The target is a DUF6907 domain-containing protein from Streptomyces. The site is a surface of strands, loops and a little helix, where acidic side chains mingle with aromatic and aliphatic ones.

The target sequence is: MSTPRTITIPTADHGDVQVTEPDWCTADHTGEAYREDIEHTGAETHLVVFTACHGPVRTLPIGFLWRPFSPTNNQIMATLLMADDWHELDPAALTRAADSLTGHATTLRVYARQLNELQAHGGENQ

The starting design, a 64-residue minibinder, is: NNGKTSSELFIEYIEEELKTIKDPHIRRIYEAFLQRIKDLKAQGAPEADARRVFRNLMRVIARQ

Here is the predicted structure of the unmutated complex.
């Protein structure tokens, strides 16, 4: 059964707060100093790149994030680890990030073609 | 008289950590987050913004 759950989270500034727990949340919810900081976080999905030396490398973890009582943003967002920081992306921003990654995948394929050519010819003069 | 804001506490914590961090990559991460919190404070941003930035630092460091 996947009905929404209501849980109680203790806060220092508002006492015990009743909160709807979405199905995707994996957070422990042991308490917050501030009600506005209550957040739900989901399980992460990773990009896996297979490498010869290190096998599968996991990168670009992404998951859902929601702060239901945030006065500045109470919408469900994606959170993505990139360049040593977590970035919060709405659906439009996530789509733009996806477009950028798609473009880079095309670049990788161009490099693979060029690398084949270089490997076929680059050793001939040595 | 509980006089320190979240951002002030985070700045103190990060500056204390930097006294002993030797790894240049880890130092760069801490320094970048320190500067971000200082910028938020100078801009008068809500203290919740500094708390989010600090939580993100901890989540980045935990993966190192």
């Amino acid at each position: 059964m996947s009905t929404p759950r209501t849980i109680t989270i203790p806060t220092a500034d508002h006492g015990d707060v009743q909160v709807t727990e979405p199905d995707w949340c994996t957070a422990d919810h042991t308490g917050e100093a501030y009600r506005e900081d209550i957040e739900h976080t989901g399980a992460e999905t990773h990009l896996v790149v297979f490498t010869a030396c290190h096998g599968p490398v996991r990168t670009l973890p992404i998951g859902f994030l929601w702060r239901p009582f945030s006065p500045t943003n109470n919408q469900i967002m994606a959170t993505l680890l990139m360049a040593d920081d977590w970035h919060e992306l709405d659906p439009a921003a996530l789509t733009r990030a996806a477009d950028s990654l798609t473009g880079h995948a095309t670049t990788l394929r161009v490099y693979a073609r060029q690398l084949n050519e270089l490997q076929a010819h680059g050793g001939e003069n040595q | 008289n509980n006089g320190k804001t979240s951002s002030e506490l985070f700045i103190e914590y990060i500056e204390e950590e930097l006294k002993t961090i030797k790894d240049p990559h880890i130092r760069r991460i801490y320094e970048a987050f320190l500067q971000r919190i200082k910028d938020l404070k100078a801009q008068g941003a809500p203290e919740a913004d500094a708390r989010r930035v600090f939580r993100n630092l901890m989540r980045v460091i935990a993966r190192q």

Every structure and every verdict on binding here is computed rather than measured. Each variant is built from, and compared with, the current lead, meaning the best design so far. Changed residues always belong to the binder, and the partners they touch belong to the target.

Is Phe33His + Val60Thr positive, negative or null for predicted affinity? Phe33, in helix 2, rests against Asp85, and Val60, in helix 3, against Asp84 and Asp85.

Positive, most likely, and this variant becomes the current lead. His33 hydrogen-bonds to Asp85 and Thr60 meets Leu81 and Asp84, although the binder's Arg28 loses its salt bridge to Asp84. Polar groups may suit this acidic patch, but neither change can be credited alone.

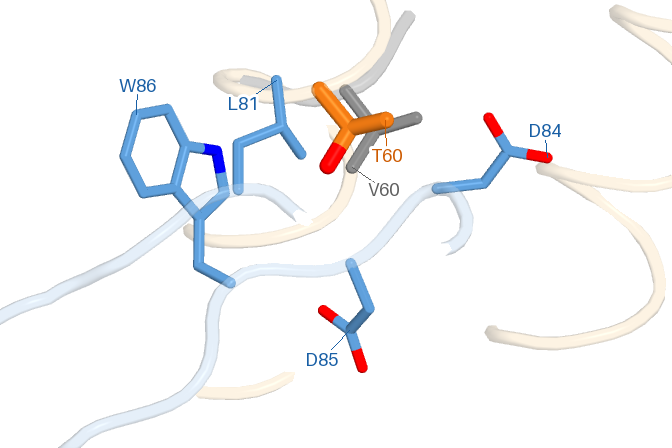
Val60Thr near Leu81, Asp84, Asp85 and Trp86, with the old side chain gray, the new one orange and target residues blue. These views use one predicted model apiece and draw its polar contacts as dashes; the text follows the consensus of the predictions, so the two can differ.

Can Ala48Ser + Arg59Phe be regarded as beneficial? Both sit in helix 3, where Ala48 grazes Glu36 and Asp37, and Arg59 lies against Trp86.

No, the pair is predicted to be very detrimental. Ser48 contacts Glu36 and Phe59 still meets Trp86, but the binder's Arg55 no longer leans on Glu39. Removing a positive charge near an acidic surface may be the cost.

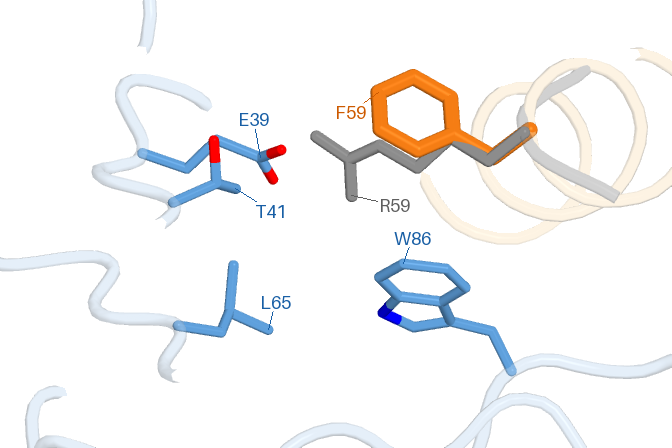
Arg59Phe with the target's Glu39, Thr41, Leu65 and Trp86.

If Arg52Asp + Gln64Ser were made, would binding suffer? Arg52, in helix 3, hydrogen-bonds to the Glu36 backbone and lies against Arg67 despite their like charges. The terminal Gln64 only brushes Asp84.

Yes, predicted binding suffers badly, and the variant cannot be placed reliably on the target. Aspartate might seem a match for Arg67, but it is short and could be repelled by Glu36 and Asp37.

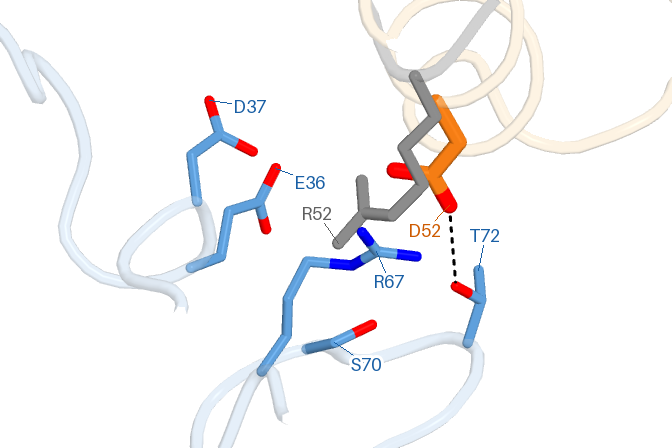
Arg52Asp with the target's Glu36, Asp37, Arg67 and Ser70.

Does the Asn56Gly variant retain less affinity than the current lead? Asn56, in helix 3, sits against Trp86.

Yes, it is expected to retain far less. Gly56 hardly reaches Trp86. Losing the side chain probably uncovers the ring, and glycine may also loosen the helix.

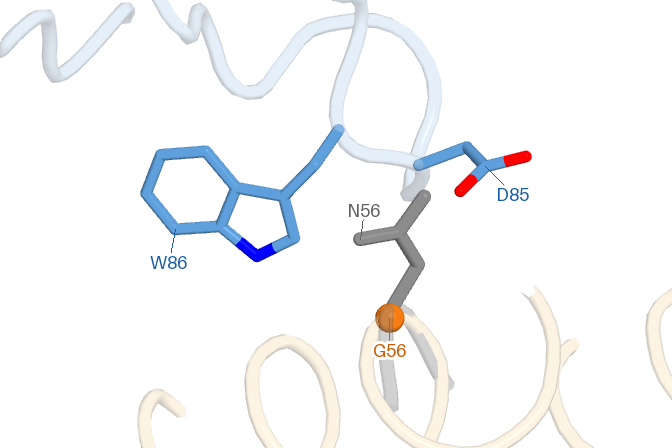
Asn56Gly beside the target's Asp85 and Trp86.

Does Arg55Lys help or harm binding? Arg55, in helix 3, forms salt bridges with Glu32 and Glu39 and a hydrogen bond to the Asp37 backbone.

Neither, really, in the prediction, so Arg55 stays. Lys55 keeps both salt bridges and gives up the backbone bond, suggesting that a long, positive side chain is what counts here.

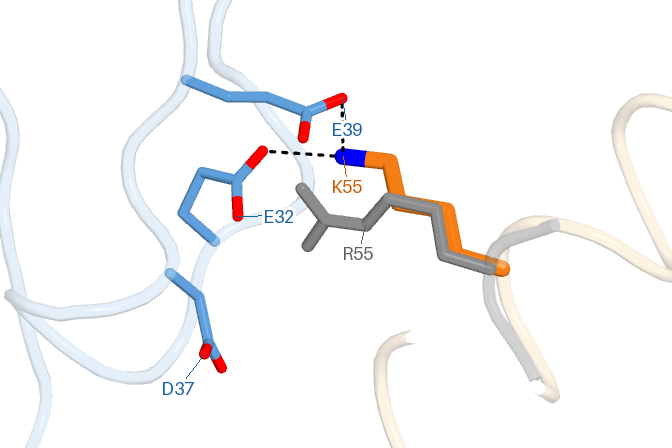
Arg55Lys with the target's Glu32, Asp37 and Glu39.

Following His25Lys + Thr60Val, how does the binder compare with the current lead? His25, in helix 2, skims Asp84, while Thr60 touches Leu81 and Asp84.

It is modelled to bind far worse. Lys25 remains peripheral, and Val60 returns to Asp84 and Asp85, leaving Leu81. This hints that the threonine hydroxyl matters, though Lys25 may share the blame.

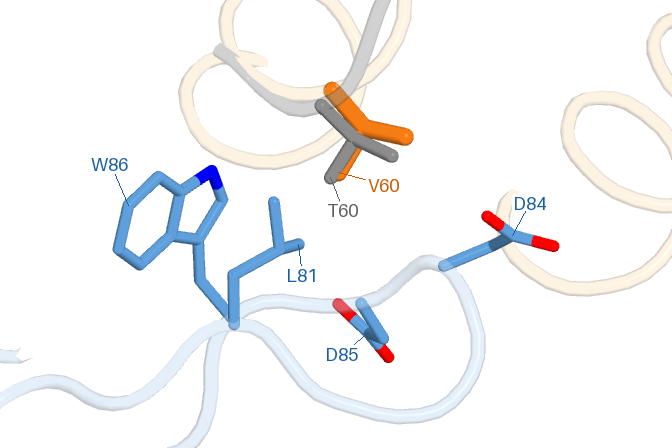
Thr60Val with the target's Leu81, Asp84, Asp85 and Trp86.

Would you rate Ile29Val as positive, negative or null for affinity? Ile29, in helix 2, rests on Asp84.

Negative, according to the prediction. Val29 touches the same residue, so the contacts do not explain the drop. With one carbon fewer, it may fit less snugly.

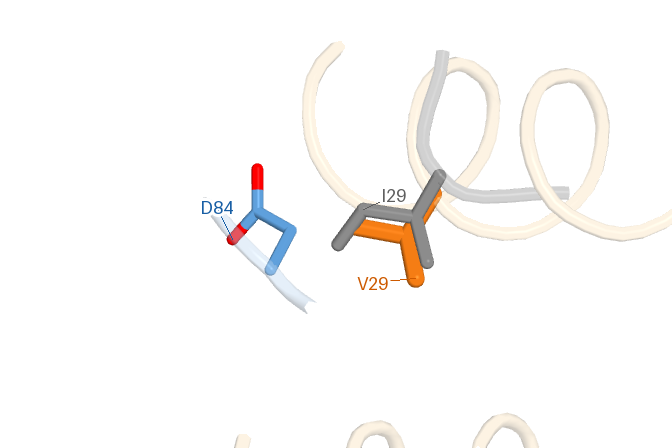
Ile29Val beside the target's Asp84.

Is Arg51Leu + Arg59His beneficial for engaging the target? Arg51, in helix 3, lies against Tyr34 and forms salt bridges with Glu36 and Asp37. Arg59 contacts Trp86.

No, it is computed to be highly detrimental, and no dependable binding arrangement emerges. Leucine cannot form salt bridges and histidine is mostly neutral, so lost charge is a plausible cause.

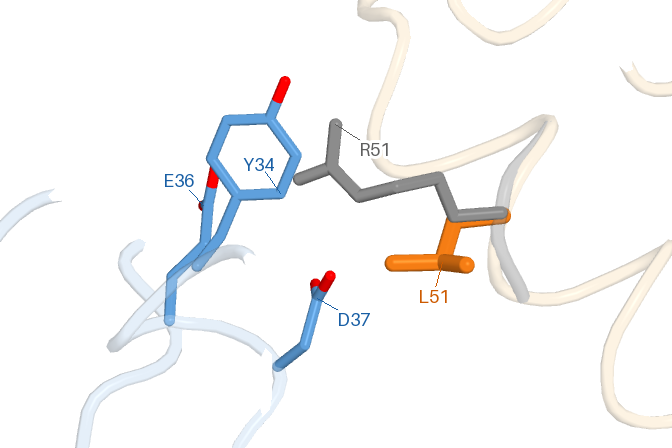
Arg51Leu near Tyr34, Glu36 and Asp37, with the variant overlaid on the earlier design's pose.

Would binding suffer with Thr60His? Thr60 sits against Leu81 and Asp84.

Yes, predicted binding falls sharply. His60 keeps both contacts and even adds a hydrogen bond to the Asp84 backbone, while the binder's Arg63 shifts from Leu81 to Pro61. The ring may be too bulky for this spot.

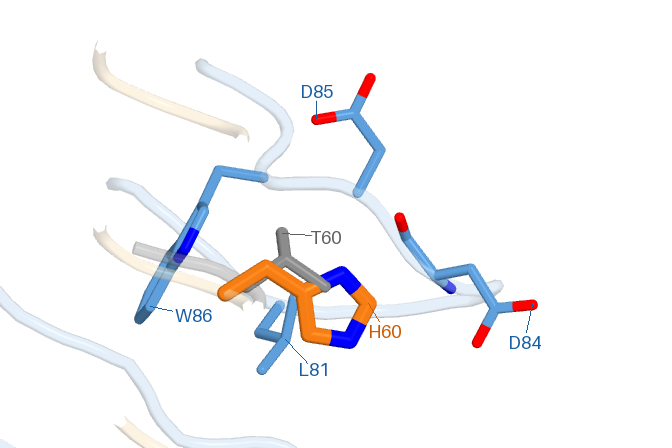
Thr60His with the target's Leu81, Asp84, Asp85 and Trp86.

Does the Arg52Leu variant hold less affinity than the current lead? Arg52 bonds to the Glu36 backbone and lies alongside Arg67.

Yes, it is expected to hold less. Leu52 still touches Arg67 and removes the pairing of like charges, but loses the hydrogen bond. Arginine's reach and polar tip apparently outweigh any repulsion.

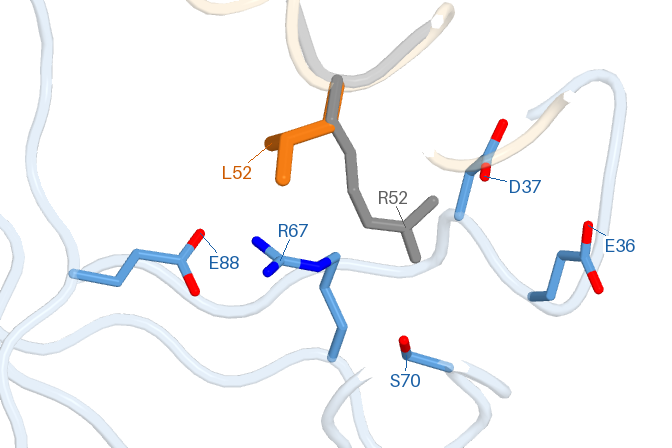
Arg52Leu with the target's Glu36, Asp37, Arg67 and Ser70.

Put plainly, does Arg63Phe help or harm? Arg63, at the end of helix 3, forms a salt bridge with Glu44 and touches Leu81 and Trp86.

It helps, by prediction, and this variant becomes the current lead. Phe63 nestles among His46, Arg58, Thr59, Pro61 and Leu81, and its backbone hydrogen-bonds to Arg58. The binder's Arg59 gains a hydrogen bond to Thr79, while its His33 sits less closely against Asp85. The ring probably fills a partly nonpolar pocket better than arginine does.

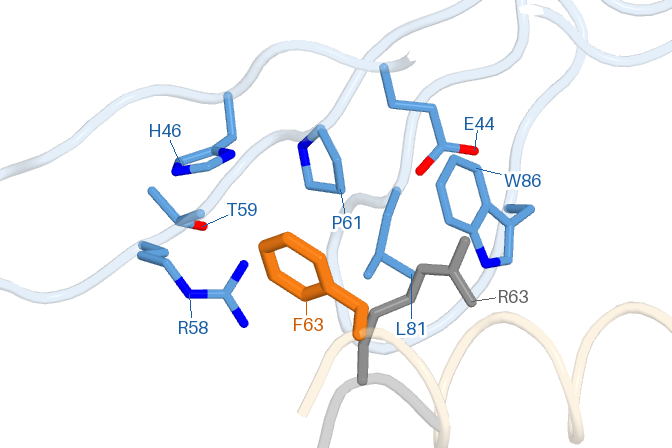
Arg63Phe with the target's Glu44, His46, Arg58, Thr59, Pro61 and Leu81.

How does the binder compare after Arg59Leu + Phe63Leu? Arg59 now pairs with Glu44, bonds to Thr79 and lies against Trp86, while Phe63 occupies the pocket by Pro61 and Leu81.

It is predicted to bind far worse, with no trustworthy placement. Leu59 cannot make those polar links, and Leu63 offers less surface than the ring. Either could be responsible.

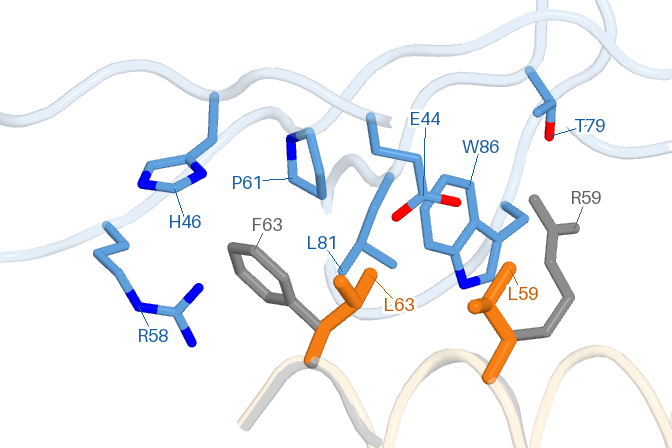
Phe63Leu + Arg59Leu near Glu44, His46, Pro61, Leu81 and Trp86, overlaid on the earlier design's pose.

Is Arg59Phe + Gln64Asn positive, negative or null? Arg59 engages Glu44, Thr79 and Trp86, whereas Gln64 just grazes Arg58 and Leu81.

Strongly negative in the prediction, which leaves the binder's position uncertain. Since Gln64 makes so little contact, losing the arginine's salt bridge and hydrogen bond is the likelier cause.

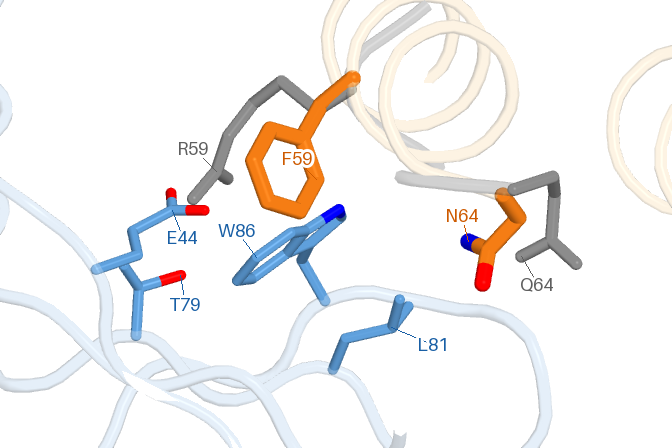
Arg59Phe + Gln64Asn near Glu44, Thr79, Leu81 and Trp86, overlaid on the earlier design's pose.

Can Asn56Lys be counted as beneficial? Asn56 rests against Trp86.

No, it is modelled as detrimental. Lys56 keeps that contact and bonds to the Trp86 backbone, and the binder's Arg36 gains a salt bridge to Asp85. However, its Arg51 loses close packing with Asp37, and its Phe63 with His46. The longer side chain may nudge the binder out of its seat.

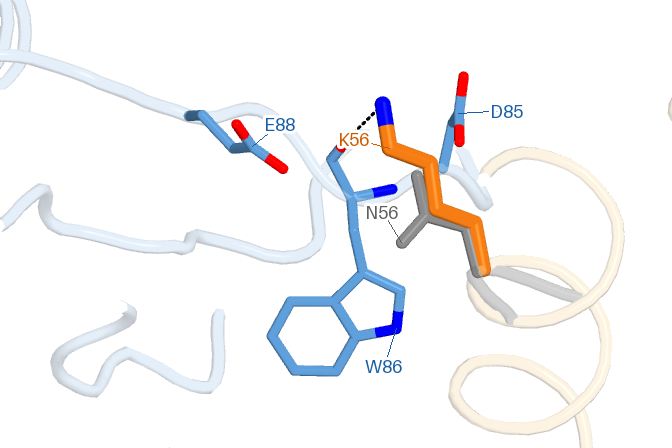
Asn56Lys with the target's Asp85, Trp86 and Glu88.

If Asn56Trp + Thr60Ser were made, would binding suffer? Asn56 touches Trp86, and Thr60 hydrogen-bonds to it while contacting Leu81 and Asp84.

Yes, binding is expected to suffer greatly. Trp56 spreads across Leu65, Thr79, Trp86 and Glu88, but Ser60 keeps only the hydrogen bond, and the binder's His33 loses its bond to Asp85. Extra bulk at 56, the missing methyl at 60, or both may spoil the fit.

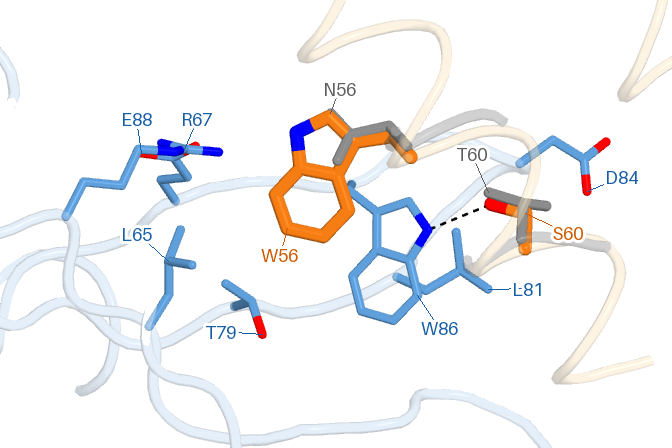
Asn56Trp + Thr60Ser with the target's Leu65, Thr79, Leu81, Asp84, Trp86 and Glu88.

Does His25Lys + Arg59Val leave less affinity than the current lead has? His25 lightly touches Asp84, and Arg59 reaches Glu44, Thr79 and Trp86.

Yes, far less is predicted, and no convincing complex forms. Valine is short and uncharged, so it presumably cannot replace arginine's links, though the effect of Lys25 is not separated.

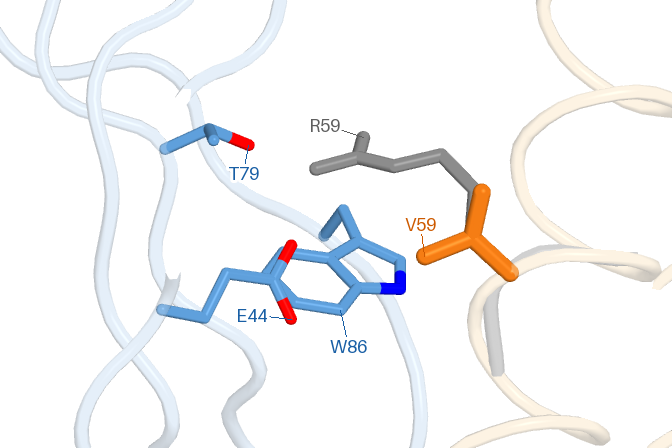
Arg59Val near Glu44, Thr79 and Trp86, with the variant overlaid on the earlier design's pose.

The best design overall carries Phe33His + Val60Thr + Arg63Phe. It is predicted to bind far better than the start, with a confidently modelled interface.

Its sequence is: NNGKTSSELFIEYIEEELKTIKDPHIRRIYEAHLQRIKDLKAQGAPEADARRVFRNLMRTIAFQ

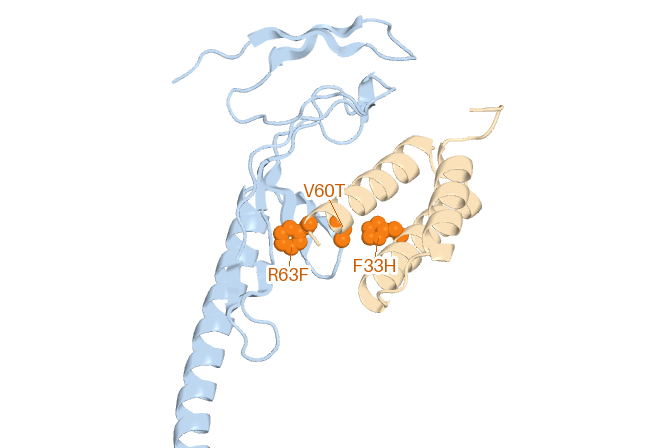
The final complex, with the target pale blue, the binder pale orange and the side chains that differ from the start as orange spheres.

The predictions favor an interface carried mainly by the binder's helix 3. Long, positive side chains face the acidic target residues: Arg51 at Glu36 and Asp37, arginine or lysine at 55 by Glu39, and Arg59 at Glu44. Every variant replacing Arg51 or Arg59 fares far worse, though always with a second change. Arg52 is favored even beside the target's Arg67.

Around the target's Trp86 and Leu81, the predictions prefer compact, polar Asn56 and Thr60, with aromatic Phe63 in the adjoining pocket. From helix 2, Ile29 covers Asp84 and His33 bonds to Asp85, though His33 is never tested alone. The computed results argue against stripping out the arginines that face these acids, shrinking Ile29 or Asn56, and enlarging 56 or 60 for the sake of extra contacts.